Designing a minibinder for a clostridial DUF1273 family protein

The site on this DUF1273 family protein from Clostridia mixes tyrosine rings with charged and amide side chains. A binder has to cover the rings while compensating the polar groups for the water it displaces. The binder here has 75 residues in three helices.

Target sequence: MNDMKNNSCCFIGHRKIEKSLALEERIYNETEKLIEGGIHNFLFGSRSDFDSLCYEIITDLKGKYRDIKRIYVRAEYPYINKNYYDYLLEKYEETYYPERILNAGRAVYVERNWHMIDSCFVCMFYYKQNSNAQGKSGTEIAYNYAIKKDKRIINVAQ

Starting binder: SKKEAIRAYFDVAMYTIGLYESALYAEEDDPDLQAGIREAKQLRAGFPADGVVDPADMQRLKDLKAEVKAVLAKQ

Computed backbone of the complex, before any changes:
Amino acid sequence: MNDMKNNSCCFIGHRKIEKSLALEERIYNETEKLIEGGIHNFLFGSRSDFDSLCYEIITDLKGKYRDIKRIYVRAEYPYINKNYYDYLLEKYEETYYPERILNAGRAVYVERNWHMIDSCFVCMFYYKQNSNAQGKSGTEIAYNYAIKKDKRIINVAQ
Amino acid sequence: SKKEAIRAYFDVAMYTIGLYESALYAEEDDPDLQAGIREAKQLRAGFPADGVVDPADMQRLKDLKAEVKAVLAKQ
């Protein structure tokens, strides 16, 4: 069960990111500060460009901080076969499907992100305002939710 | 090996689903994108218990990957 929200950080960001050494260094430094401050659970919801970059950085940091956990929060069917479960546990220390999103339907990604935000003390975002003005992006919806919930936000796109 | 084939299958499935998630952030109501991510998720969920990768399923995942990459290139 992943109820230790005072010790958890989630990663949420745009699919397309401007990768740079400066961005990687910033994520690394901010994440290391969080680890040294007591954060040891890191929640991932996808394999997008931002999530993948953060995963690589957390994996590198795990070499220094053995007890930190990479946690994959699923937004698929609640029951998964053993081969998929074993695949996930090769890459993550834990994986689960949030019970509250079971019937979310087309909103499942939004509600998975809301669950991750609710489960964490701090949320690390890659979010650029007005990057797509056609309507609210999934990242924008998550960002506004984190503000509404008075979560600590670190936006590494700024 | 069998383990390597299983890993490759799920690597493609996870990557493909991630691409669809990205495309859906921009075009949430697109029925083709919704059908594509549903199919990719069904291919991931329906992987056989005996662990034998069906080449038709792997090819279908790769076709879905190509389809969503084309959508993302236009966005």

Every structure and outcome below is a model's prediction, not an experimental measurement. Each mutant is compared with the parent, the best design so far, which changes only where stated. Substitutions are always in the binder.

1. Would D29→W with G51→Q be worth adopting? Both lie in loops, where D29 has no lasting contact and G51 grazes target N83. Not especially; predicted binding barely changes. W29 finds no partner, while Q51 rests against N83 and binder A49 loses its backbone hydrogen bond to that residue. The gain and loss may cancel.

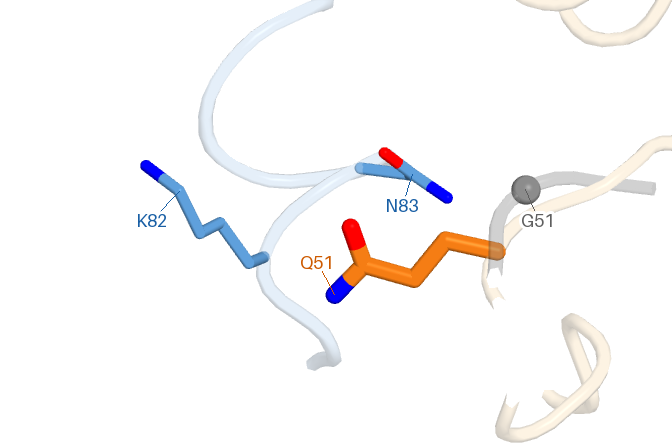
G51→Q beside target K82 and N83, with the old side chain gray, the new one orange and target residues blue. The close-ups each come from a single predicted structure, whose polar contacts are dashed; the discussion ignores those that don't recur across predictions.

2. Do I37→D, A45→N and L72→Q damage the interface? In helix 2, I37 has no settled partner and A45 lies against target Y77; L72, in helix 3, brushes target K16. No, predicted binding improves greatly, and this mutant becomes the parent. N45 touches target Y77 and Y84 and makes a backbone hydrogen bond to N81, while the other positions gain nothing. A larger, polar residue plausibly suits this rim of tyrosines, but its share of the gain is not isolated.

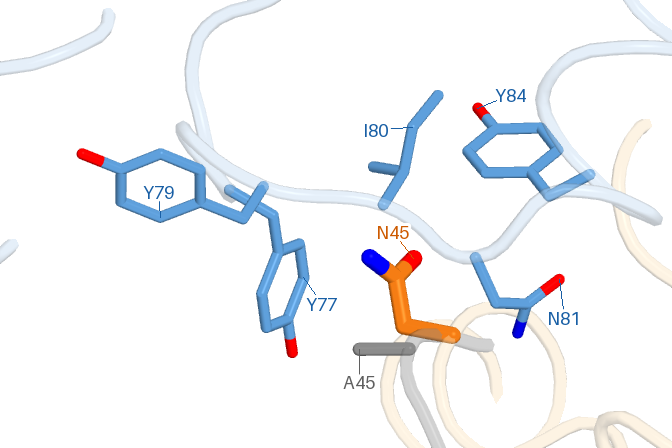
A45→N among target Y77, Y79, I80, N81 and Y84.

3. Would you keep or drop N45→W with F47→D? N45 meets target Y77, Y84 and N81, and loop residue F47 leans on target N83 with a backbone hydrogen bond to N81. Drop it; predicted binding suffers badly, and the binder cannot be placed reliably. Tryptophan may crowd the tyrosines, or aspartate may remove needed hydrophobic bulk.

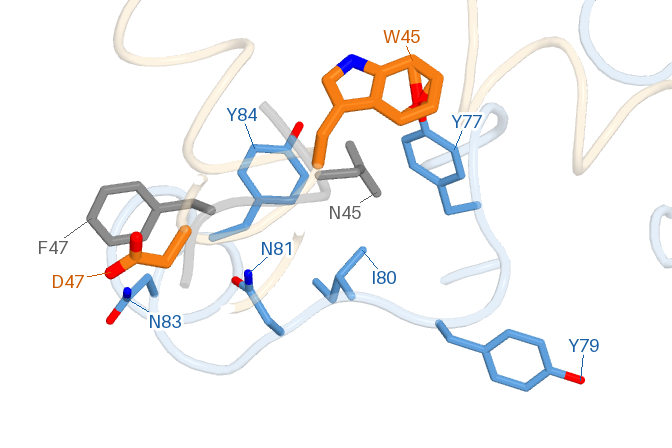
N45→W and F47→D with target Y77, Y79, I80, N81, N83 and Y84.

4. Would R7→M with F47→N be worth keeping? R7, in helix 1, lies along target Y87 and forms a salt bridge with E90, while F47 meets target N81 and N83. No, predicted binding declines. M7 touches target Y87, E90 and K91 but cannot pair charges, and N47 only skims N81. Binder A49 loses its backbone bond to N83. These losses seem to outweigh new contacts from binder K3 to target E90 and from binder E28 to target R106.

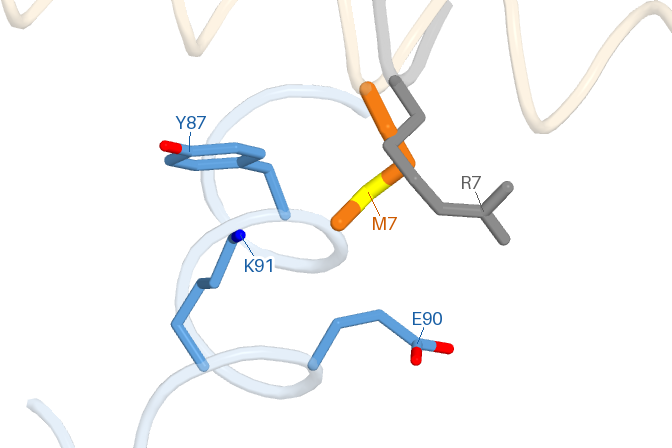
R7→M beside target Y87, E90 and K91.

5. Can you tell whether G18→N, K41→Y and F47→E harm the interface? G18, in helix 1, lightly contacts target R47 and S48. K41, in helix 2, pairs with target E76 and hydrogen-bonds to Y109, and F47 adjoins target N81 and N83. Yes, binding is expected to suffer greatly. No dependable complex emerges, so the cause is uncertain: added bulk at 18 or 41 and a charge at 47 are all candidates.

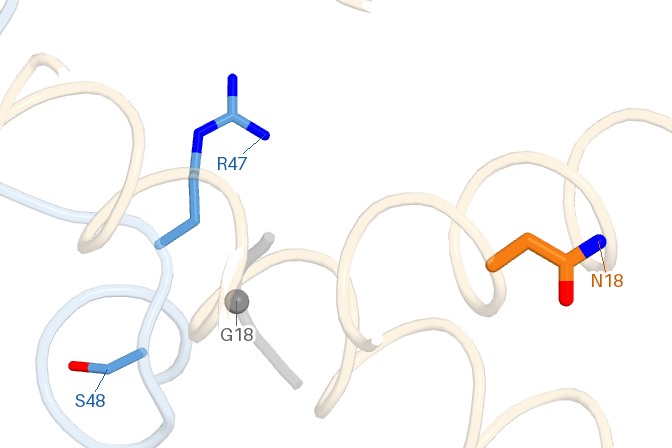
G18→N, laid onto the parent's pose, near target R47 and S48.

6. Would you keep or drop E28→P, in a loop where the glutamate just reaches target K136? Drop it; computed binding suffers. P28 grazes target Q134 instead, and binder D11 loses its packing against target Y87. Proline restricts the backbone and might shift how this parent sits, but such faint local contacts do not explain the decline.

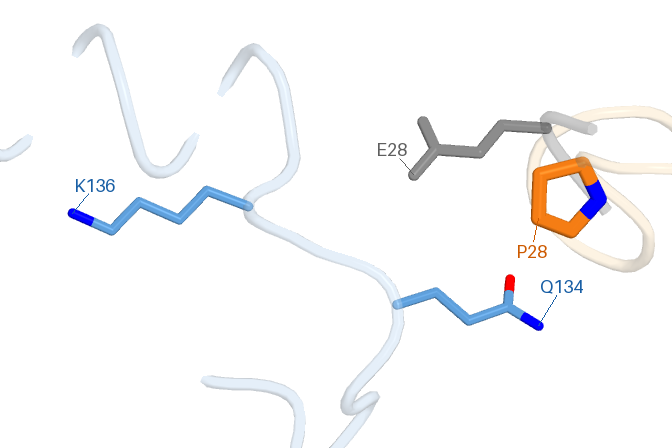
E28→P near target Q134 and K136.

7. Would D11→V, N45→M and F47→Y be worth adopting? D11, in helix 1, hydrogen-bonds to target Y87 and forms a salt bridge with K91; N45 and F47 cover target Y77, N81, N83 and Y84 between them. No, predicted binding declines steeply, leaving no trustworthy bound structure. Valine cannot make the aspartate's polar bonds, though either of the other substitutions could also be responsible.

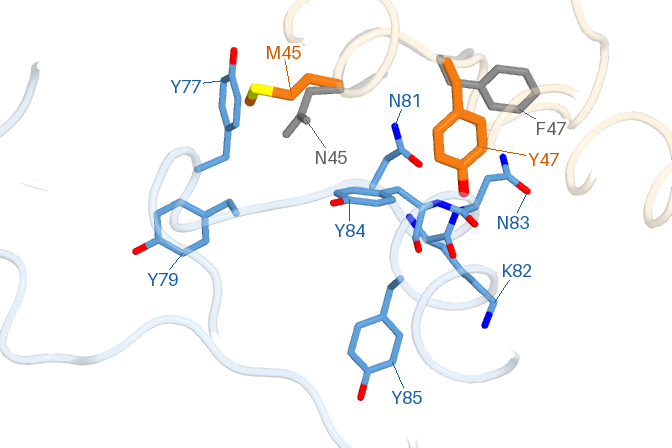
N45→M and F47→Y, laid onto the parent's pose, with target Y77, Y79, N81, K82, N83, Y84 and Y85.

8. Does P48→Q damage the interface? This loop proline makes a backbone hydrogen bond to target N83. Yes, modelled binding suffers severely, and the binder's position becomes uncertain. Glutamine has the same backbone carbonyl to offer, so the likely loss is the proline ring's ability to hold the loop in shape.

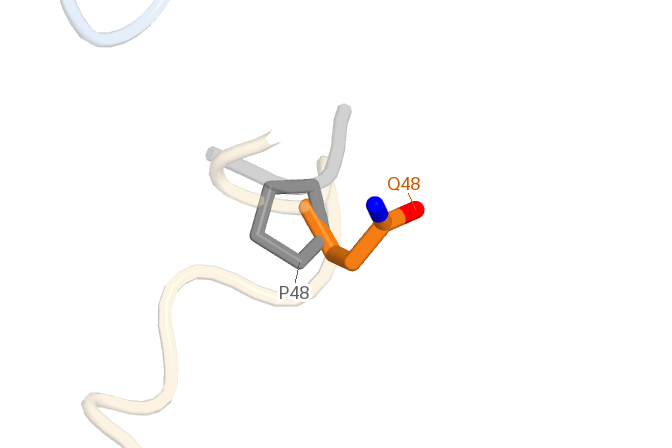
P48→Q, with no target residue close enough to be drawn.

9. Would you keep or drop K41→W, given that the lysine forms a salt bridge with target E76 and a hydrogen bond to Y109? Drop it; predicted binding falls sharply, with no convincing fit to the target. The rigid indole may be too large for a space that a slender lysine can occupy.

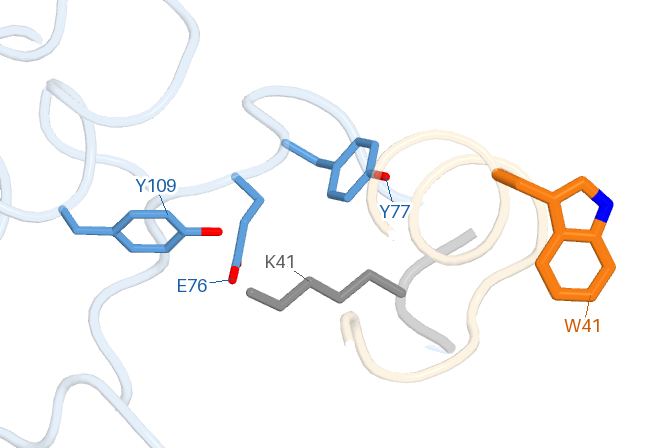
K41→W, laid onto the parent's pose, among target E76, Y77 and Y109.

10. Would F10→Q, M14→W and F47→T be worth keeping? In helix 1, F10 rests on target N83, Y84 and Y87, and M14 on target R47, Y84 and Y87; F47 meets target N81 and N83. No, computed binding is far worse, and no reliable arrangement is found. Losing both phenyl rings probably strips nonpolar cover from this patch, and tryptophan may overfill it, but the effects cannot be separated.

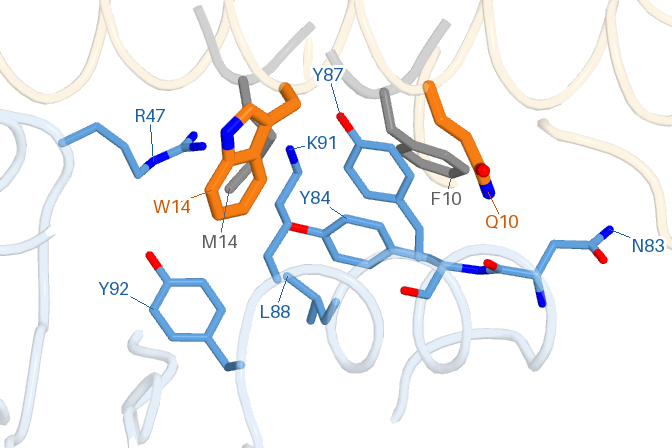
M14→W and F10→Q with target R47, N83, Y84, Y87, L88, K91 and Y92.

11. Would Y25→K with G51→Y harm the interface? Y25, in helix 1, hydrogen-bonds to target H14 and lies against it and S137, while G51 brushes target N83. Yes, binding is predicted to suffer heavily, and the model cannot settle on a complex. Lysine lacks the flat ring and hydroxyl of tyrosine. Since position 51 tolerates glutamine in mutant 1, suspicion leans toward position 25, although a tyrosine at 51 is not cleared.

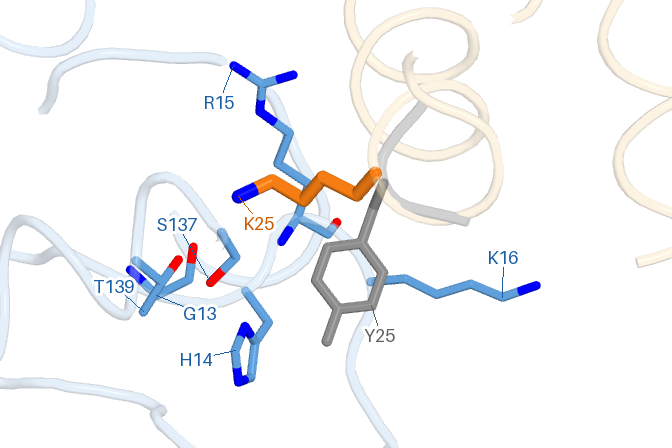
Y25→K, laid onto the parent's pose, near target G13, H14, R15, K16, S137 and T139.

12. Would you keep or drop D11→H with P48→V? D11 bonds to target Y87 and K91, and the P48 backbone to target N83. Drop it; expected binding is much poorer, with no credible placement. Losing the proline may suffice, as in mutant 8, and histidine also gives up the negative charge facing K91.

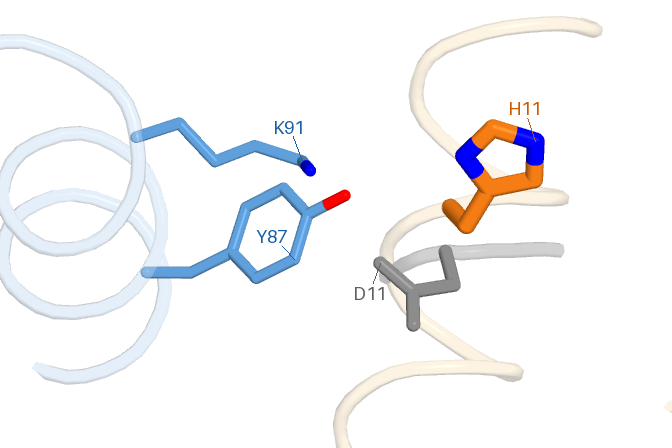
D11→H beside target Y87 and K91.

13. Would K41→I be worth adopting, where the lysine pairs with target E76 and hydrogen-bonds to Y109? Yes, predicted binding improves greatly, and this mutant becomes the parent. I41 still lies against E76, without the polar bonds. Binder M14 now reaches target L88, binder I17 reaches E76, and binder Y25 reaches target V110, though binder D11 loses its salt bridge to target K91. A compact hydrophobic side chain may let the helices settle more closely than lysine or tryptophan allows.

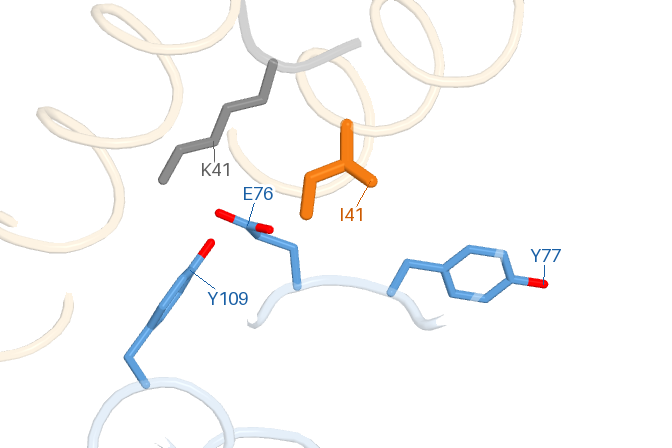
K41→I among target E76, Y77 and Y109.

14. Do F10→M and G51→T damage the interface? F10 sits against target N83, Y84 and Y87, and G51 is at the edge of N83. Yes, computed binding suffers greatly, and the bound geometry is unresolved. Methionine is hydrophobic but may be a poor substitute for a ring among tyrosines; branched threonine could also strain the loop.

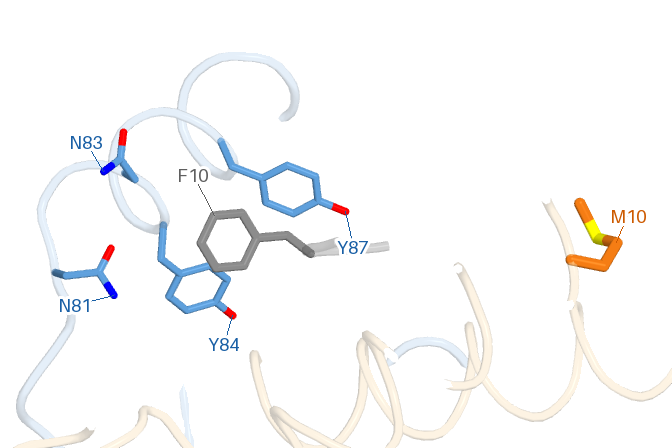
F10→M, laid onto the parent's pose, with target N81, N83, Y84 and Y87.

15. Would you keep or drop D37→I? In this parent, D37 touches target Y109 and hydrogen-bonds to it. Drop it; predicted binding suffers. I37 keeps the contact but cannot make the bond. Binder Y25 loses its hold on Y109 and binder I17 leaves target E76, although Y25 gains target I141 and binder D11 regains target K91. The aspartate probably helps align this part of the interface around Y109.

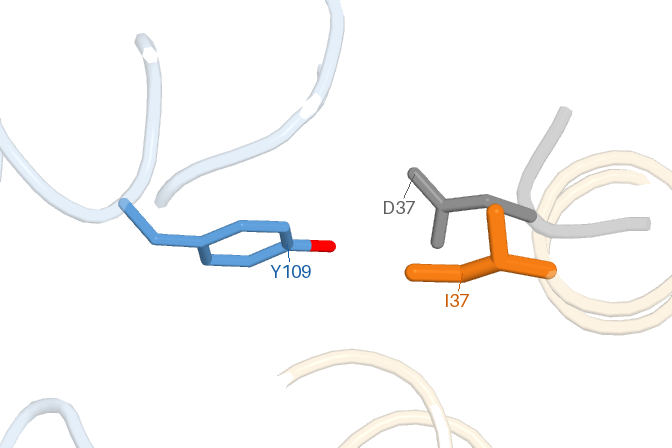
D37→I beside target Y109.

16. Would E28→P with Q72→L be worth keeping? E28 now skims target R106, and Q72 skims target R15. Yes, modelled binding improves, and this mutant becomes the parent. P28 remains at the fringe of R106, while L72 makes firmer contact with R15, perhaps along the arginine's hydrocarbon stem. Proline alone is unfavorable in mutant 6, which points toward leucine, but the parents differ and the credit remains uncertain.

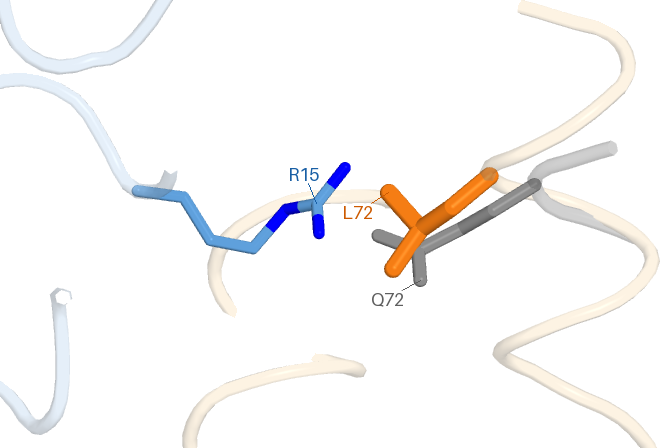
Q72→L beside target R15.

17. Can you tell whether L33→I harms the interface? This helix 2 residue has no persistent target contact. No, binding is predicted to hold, and the parent is retained. I33 likewise stays clear of the target, though binder L24 gains contact with target Y109. Exchanging similar side chains outside the contact surface probably matters little.

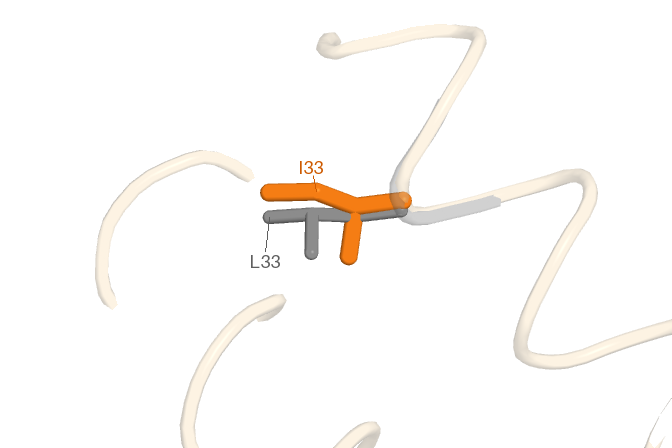
L33→I, with no target residue near enough to be shown.

18. Would you keep or drop M14→D with S22→D? M14 nestles among target R47, Y72, Y84, Y87 and L88, and S22, also in helix 1, grazes target R15. Either way; predicted binding hardly shifts, so the parent stays. D14 gives up Y72, Y87 and L88 but forms a salt bridge with R47 and a hydrogen bond to Y84, while D22 pairs with R15. The new charge pairs may repay the lost hydrophobic contact.

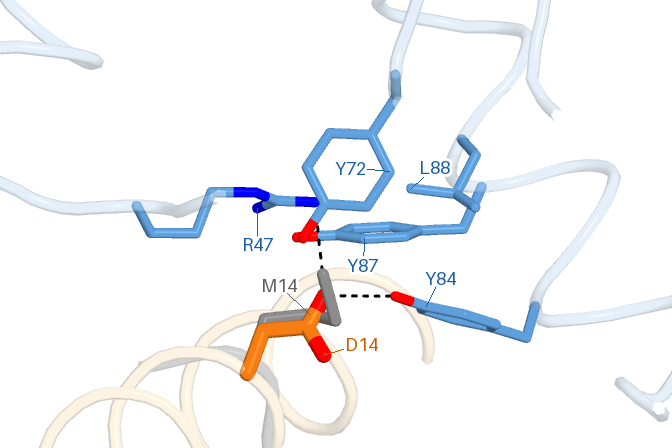
M14→D among target R47, Y72, Y84, Y87 and L88.

19. Would R44→K, A49→L and L72→N be worth adopting? R44, in helix 2, forms a salt bridge with target E76, a hydrogen bond to Y84 and a backbone bond to N81. Loop residue A49 brushes target N83, and L72 rests on target R15. No, predicted binding declines sharply, and no complex is modelled with confidence. Lysine keeps the charge but may not span E76 and Y84 as arginine's broad guanidinium can; the other substitutions may contribute too.

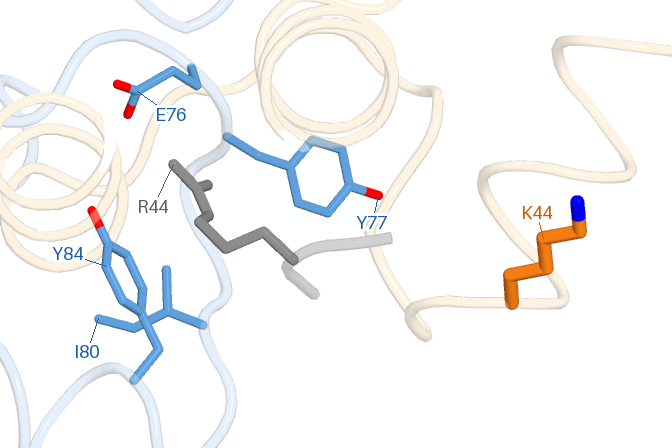
R44→K, laid onto the parent's pose, with target E76, Y77, I80 and Y84.

The best design overall is mutant 16, predicted to bind far better than the start and with a confidently modelled interface. It carries E28→P, I37→D, K41→I and A45→N, with position 72 back at its starting leucine.

Final binder: SKKEAIRAYFDVAMYTIGLYESALYAEPDDPDLQAGDREAIQLRNGFPADGVVDPADMQRLKDLKAEVKAVLAKQ

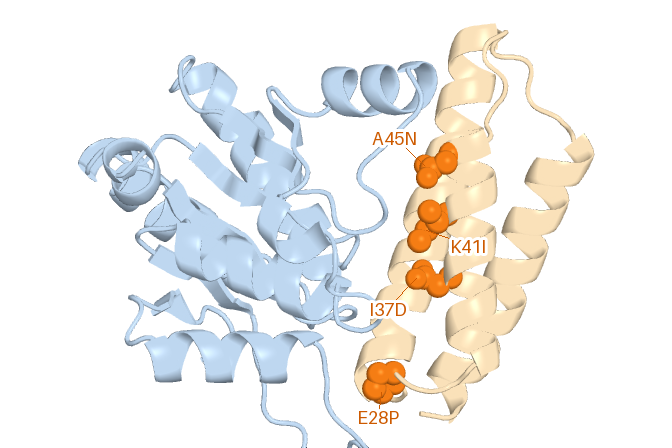
The whole final complex, with the target pale blue, the binder pale orange and side chains that differ from the start as orange spheres.

The predictions favor a binder that covers the target's tyrosines and pairs with the polar groups around them. On helix 1, this means an aromatic F10 and a flexible, hydrophobic M14 against target Y84 and Y87, although aspartate at 14 is tolerated together with aspartate at 22. Binder Y25 supplies a ring and hydrogen bonds at target Y109 and N113. Around these, binder K3 and R7 pair with target E90, binder D11 bonds to target Y87, and binder E21 and D29 pair with target R112 and R106, respectively.

On helix 2, they favor a hydrogen-bonding aspartate at 37 for target Y109 and a compact hydrophobic residue at 41 beside target E76, both supported by single substitutions. The evidence is less direct for arginine at 44 spanning target E76 and Y84, asparagine at 45 near target N81, and leucine at 72, in helix 3, against target R15.

In the loop facing target N83, the predictions favor keeping binder P48 and probably F47, since every mutant lacking that phenylalanine fares worse, though each carries other substitutions. They argue most clearly against a bulky ring at 41 or the loss of proline at 48, and more tentatively against giving up the rings at 10 and 25.